Designing a minibinder against Cmr5

The target is Cmr5, a CRISPR type III-B/RAMP module-associated protein from Thermoanaerobacteraceae.

Target sequence: MSDRESIKTTANDRAKFAYECVKKVCENQDEEFRKNYKSYSKKLMAMIKINGFGATLAFMKGSFQKKGGKAYKELYNNIDTWLKLRSCPVSSFYNNAEGRDMVEKVLSLESDSYRVITKEVMEFINWIRRFAEGMIMDD

Starting binder sequence: GQEEKIRLAEILRKEAEESQKIGIILFLYNDEDPDLAGKTLAERQKERAELSADFNEGISKALEAILNSN

Folding the sequences together gives this model.
Amino acid sequence: MSDRESIKTTANDRAKFAYECVKKVCENQDEEFRKNYKSYSKKLMAMIKINGFGATLAFMKGSFQKKGGKAYKELYNNIDTWLKLRSCPVSSFYNNAEGRDMVEKVLSLESDSYRVITKEVMEFINWIRRFAEGMIMDD
Amino acid sequence: GQEEKIRLAEILRKEAEESQKIGIILFLYNDEDPDLAGKTLAERQKERAELSADFNEGISKALEAILNSN
């Protein structure tokens, strides 16, 4: 019963945390950062579906030093933070996963755990994308 | 060491290759995904090619950074 109550609270908390992530981006004065965050949030869903979650994380890390890399770094940190939060249903095994960094931790997971965390992240990114579309003005 | 970095790179490339076999087919032909349903095959192929180019470049830079670290 407490686990099911946590699951319902988790669904609300996923959207709430995604909202807070996008709100913080909206408050950043760097217009290019805001535009890139919005654009990249749309692309990440497609990349995960095509290339896989772990490979997409590596792609994001590889992009940190490029122009626009601050937005990839923000999205990367948003995902990592969500996965660590107690409200996140996968946090127990994510926090115990071996590795110094999210990509290493994800690649250390057994196949079933990897599939579950991928689904969780896709749901989180979908909220990020929806909030970014509605909240970040793009003209 | 260097051997672990190379193994990590191999794992990442293998994961991407296995995922791409199914993921590309779904990206081009799945009309049940609301993100894709309104796009023509030509539009999907162009978008996929751009995503693949971005992906290959980003992965290459990640590997380069790993191999050049102390």

The structures and binding effects described here are all computed predictions, and none has been measured.

The first trial changes S to T at position 19, in the binder's first helix, and predicted affinity decreases. The serine hydrogen-bonds to the backbone of target I50 and G52 and lies against N51. Threonine keeps the hydroxyl and adds a methyl group, but this variant cannot be placed reliably on the target, so there are no new contacts to explain the loss. The starting design remains the incumbent.

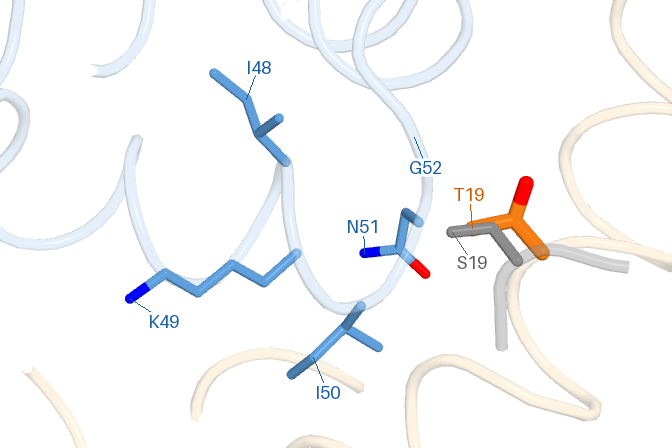
S to T at binder position 19, with the old side chain in gray, the new one in orange and target residues I48 to G52 in blue. Only one of the repeated predictions is pictured each time, with dashes for its possible hydrogen bonds; some don't hold up in repeat predictions, and the text doesn't count them.

In the second helix, D to E at position 54 is predicted to boost binding. The aspartate forms a salt bridge with target K43 and touches target F59. Glutamate keeps both, rests against target K43 and M47, and hydrogen-bonds to target Y72. The charge is unchanged, so the gain probably comes from the reach of the extra methylene. E54 is carried forward.

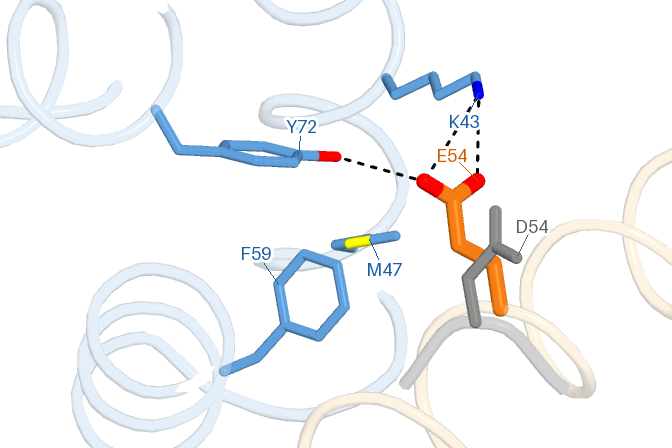
D to E at binder position 54, with target K43, M47, F59 and Y72.

Next comes E to W at position 54, and predicted affinity decreases sharply. No dependable bound structure emerges for the tryptophan variant. A plausible reading is that a broad, rigid indole cannot follow the path that glutamate takes among target K43, M47, F59 and Y72. The incumbent keeps E54.

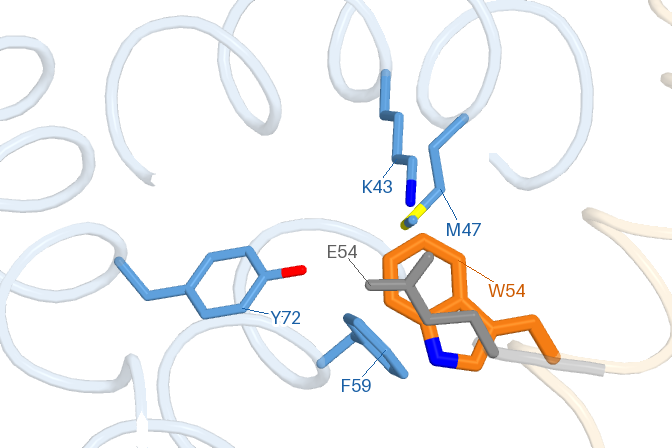
E to W at binder position 54, with target K43, M47, F59 and Y72.

The edit E to H at position 54 is predicted to diminish binding greatly. Histidine still meets target F59 and hydrogen-bonds to Y72, but it gives up K43 and M47, and elsewhere binder I11 parts from target L107. The bond to Y72 is apparently not enough, and a compact ring seems a poor substitute for an extended, flexible chain. The edit is dropped.

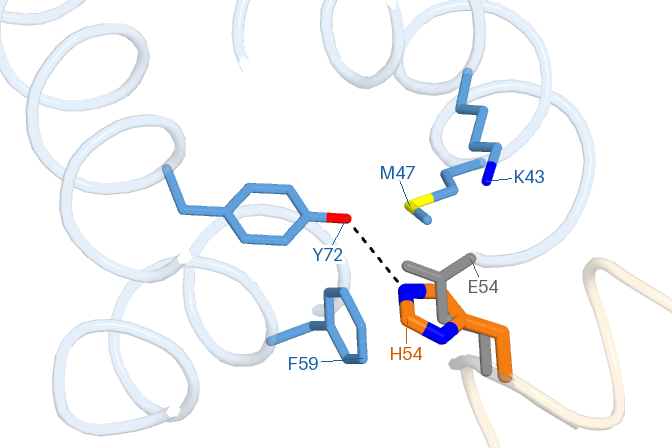
E to H at binder position 54, beside target K43, M47, F59 and Y72.

With A to G at position 62, further along the second helix, predicted affinity increases substantially. Both residues only graze target A58 and G62, and the differences appear elsewhere. Binder L12 gains contact with target G54 and binder I59 with target A55, while binder I11 leaves target L107 and binder E54 loses its packing against target K43. Glycine usually costs helix stability, but removing the methyl may let the binder settle closer to a target helix rich in small residues. This design becomes the incumbent.

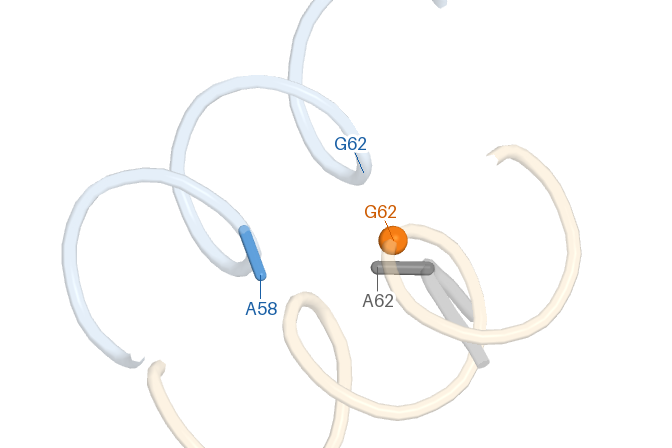
A to G at binder position 62, with target A58 and G62.

One helical turn back, G to D at position 58 brings a large decrease in predicted affinity. The glycine sits lightly against target A58, F59, G62 and S63. Aspartate looks better connected, contacting target F59 and K66, with a hydrogen bond to S63 and a salt bridge to K66. However, binder I59 loses target A55. The added side chain may hold the helices apart, and partly burying a carboxylate may cost more than the new bonds repay. The binder keeps G58.

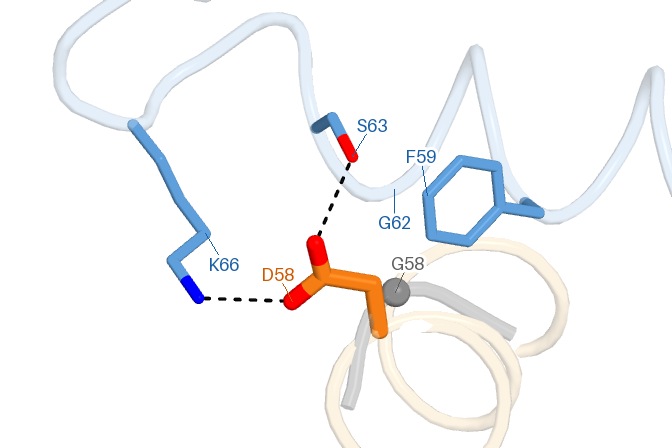
G to D at binder position 58, with target F59, G62, S63 and K66.

Back in the first helix, F to W at position 27 is predicted to diminish binding markedly. Phenylalanine rests on target I50. Tryptophan keeps that contact and extends to target A46, while binder E54 regains its packing against target K43. These contacts do not account for the loss, though the larger ring could be an awkward fit. F27 stays.

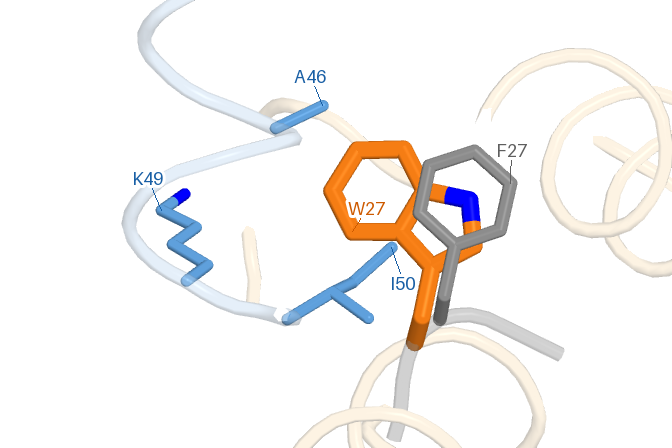
F to W at binder position 27, with target A46, K49 and I50.

The next trial makes the edit I to F at position 59, in the second helix, and predicted affinity increases. Old and new side chains both lie against target A55 and A58, and binder Q20 loses its packing on target I50. With no new partner to explain the gain, one possibility is that a flat ring covers the low surface of these alanines better than branched isoleucine does. Binder F59 joins E54 and G62 in the incumbent.

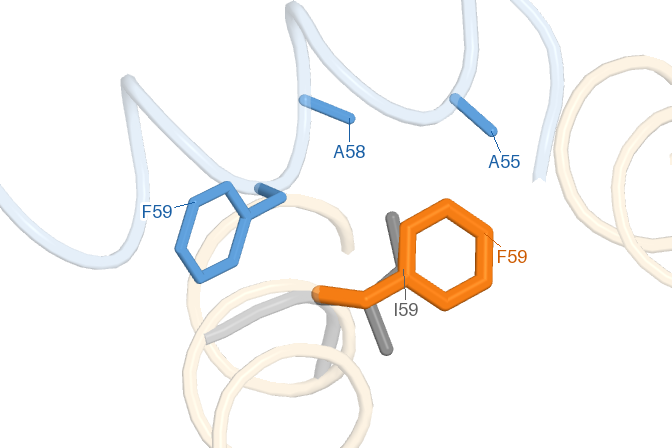
I to F at binder position 59, with target A55, A58 and F59.

Changing S to V at position 19 leaves predicted affinity about the same. Valine cannot make serine's hydrogen bonds to the backbone of target I50 and G52, but it nestles against N51 and G52, which may compensate. Since valine is close to threonine in shape, branching alone is unlikely to explain the earlier threonine result. The incumbent retains S19.

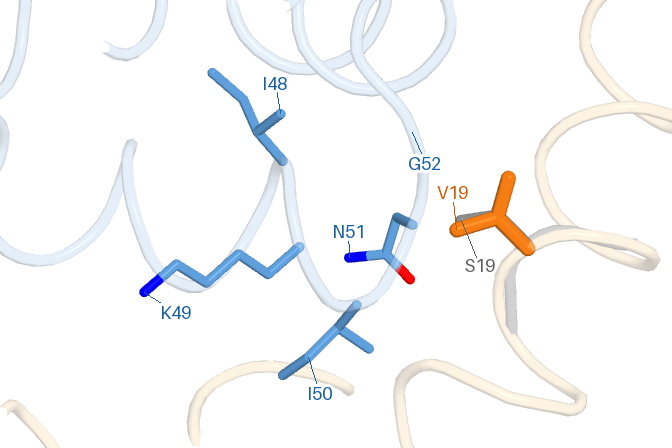
S to V at binder position 19, with target I48, K49, I50, N51 and G52.

Near the start of the first helix, L to I at position 8 has little effect on predicted binding. Either isomer contacts target L107, which suggests that this hydrophobic contact is tolerant of shape. Elsewhere, binder L12 loses target V103, and the salt bridge to target K66, held by binder E54 in the incumbent, passes to binder E57. The edit is not kept.

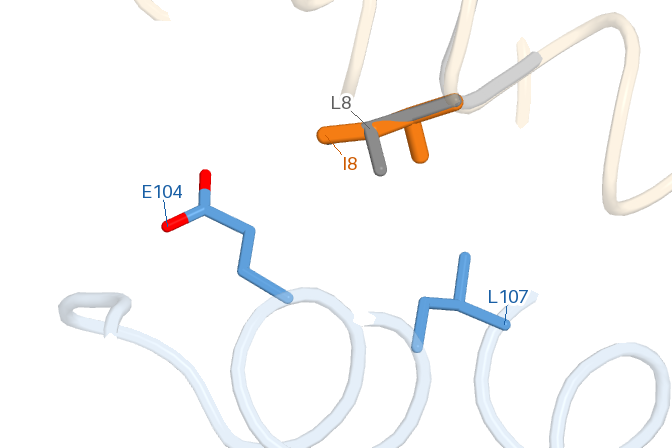
L to I at binder position 8, with target E104 and L107.

After E to M at position 54, predicted affinity holds steady. Methionine gives up the salt bridges to target K43 and K66 and the hydrogen bond to Y72, and instead lies along target K43, M47 and F59. Charge therefore seems dispensable here. What glutamate and methionine share, and aspartate, histidine and tryptophan lack, is a long, flexible, unbranched chain, and both reach M47. The incumbent is unchanged.

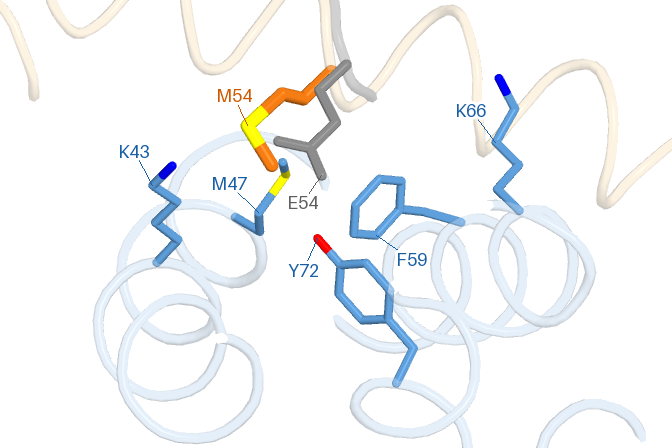
E to M at binder position 54, with target K43, M47, F59, K66 and Y72.

Trimming K to A at position 61, in the second helix, is predicted to leave binding much as it was. Alanine touches target G62 just as lysine does, so the long charged chain probably adds little. Target K66 again trades its salt bridge with binder E54 for one with binder E57, which also leans against it. The binder keeps its K61.

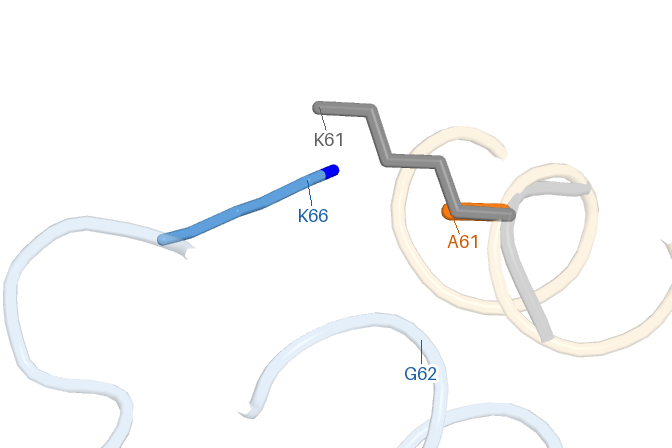
K to A at binder position 61, with target G62 and K66.

In the same helix, F to N at position 55 is predicted to diminish binding severely. The phenylalanine spans target M47, N51, A55 and F59, in the middle of the site, whereas the asparagine variant has no trustworthy docked arrangement. A small polar amide presumably cannot replace a ring on this largely hydrophobic surface. F55 is retained.

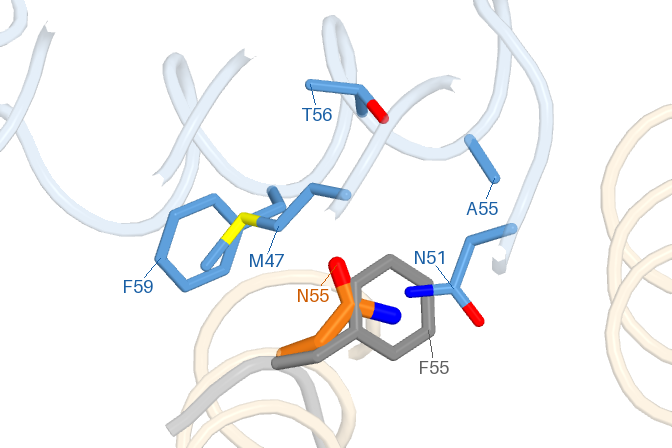
F to N at binder position 55, with target M47, N51, A55, T56 and F59.

Toward the end of the second helix, A to Q at position 65 makes no appreciable difference to predicted affinity. Alanine has no consistent partner on the target, while glutamine reaches the backbone of target K61 with a hydrogen bond. A bond at the rim may simply replace one to water, at the price of ordering a flexible side chain. The edit is not carried forward.

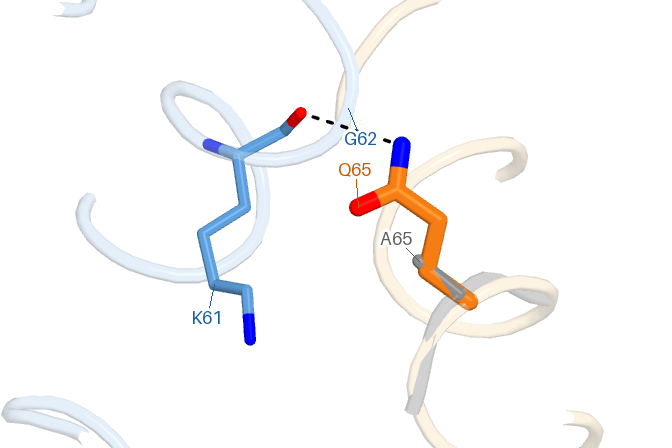
A to Q at binder position 65, with target K61 and G62.

With L to M at position 8, predicted affinity is essentially unchanged. Methionine keeps the contact with target L107 and also meets target E104, to no evident benefit. Leucine, isoleucine and methionine all seem to supply enough hydrophobic surface for L107, and the incumbent stays with L8.

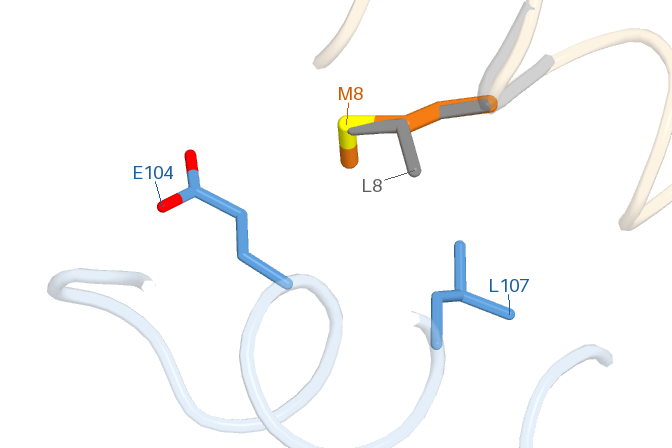
L to M at binder position 8, with target E104 and L107.

The following trial changes F to E at position 27, and predicted affinity decreases steeply. Glutamate still touches target I50 and adds target K49, but the binder's loop residues D33 and D35 both lose their salt bridges to K49. Binder Q20 also loses its packing against target N51, while binder L51 gains target A46. A carboxylate is probably a poor cover for I50, and another negative charge may disturb the acidic loop. The edit is discarded.

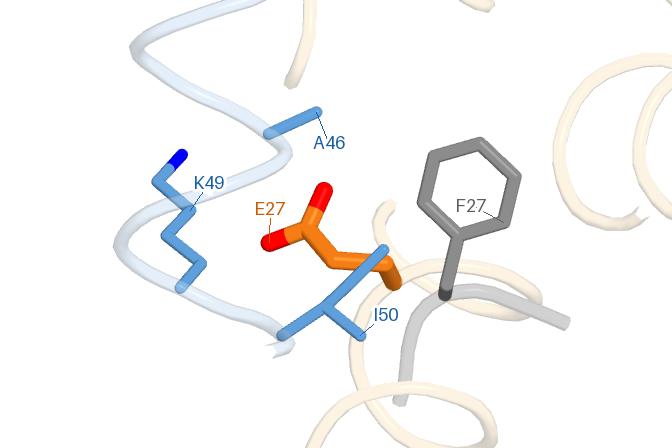
F to E at binder position 27, with target A46, K49 and I50.

In the second helix, S to D at position 52 is predicted to be about neutral for binding. Neither side chain makes lasting contact with the target, which probably explains why the added charge matters so little. The incumbent keeps S52.

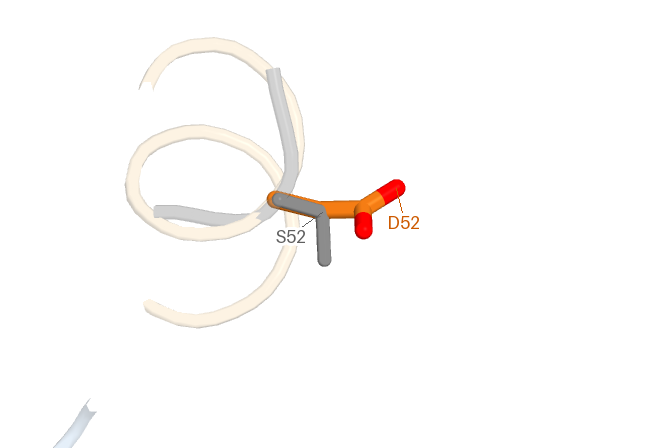
S to D at binder position 52, with no target residue near enough to be drawn.

In the first helix, E to N at position 15 leaves predicted affinity roughly level. Glutamate lies against target G52 and hydrogen-bonds to Y114 and to the backbone of F53, G54 and A55, at the start of a target helix, a classic place for a carboxylate. Asparagine makes only glancing contact with target N51 and L107, and binder E54 loses its salt bridge to target K66. The contacts do not explain why so much can go at so little cost. E15 stays.

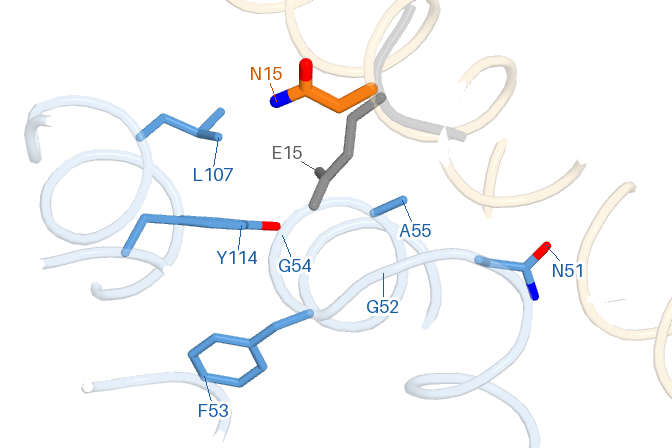
E to N at binder position 15, with target N51 to A55, L107 and Y114.

The best design overall carries D to E at position 54, I to F at position 59 and A to G at position 62. Its predicted affinity is far higher than that of the starting design, and its interface is modelled with confidence.

Final binder sequence: GQEEKIRLAEILRKEAEESQKIGIILFLYNDEDPDLAGKTLAERQKERAELSAEFNEGFSKGLEAILNSN

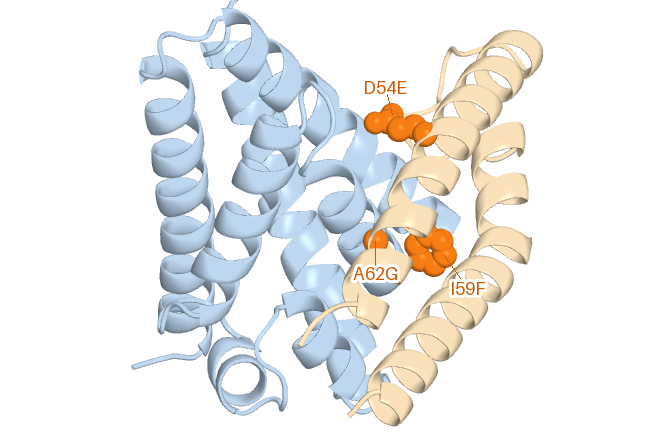
The whole final complex, with the target in pale blue, the binder in pale orange and the side chains that differ from the start as orange spheres.

The predictions favor a binder whose second helix lies close against the target surface formed by M47, A55, A58, F59 and G62. On the binder, that means phenylalanine at positions 55 and 59, glycine at 58 and 62, and a long, flexible side chain, glutamate or methionine, at 54. In the first helix they favor phenylalanine at 27 against target I50, accept serine or valine at 19, and allow leucine, isoleucine or methionine at 8. Binder L12, Q20 and L51 also sit in the modelled interface, and the loop aspartates pair with target K49 and, for D35, R129, though no trial edits these residues.

The predictions argue against histidine or tryptophan at binder position 54, asparagine at 55, aspartate at 58, tryptophan or glutamate at 27, and threonine at 19. They are indifferent to the edits tried at 15, 52, 61 and 65. On this surface, side-chain size and fit appear to guide predicted affinity better than added hydrogen bonds or salt bridges do.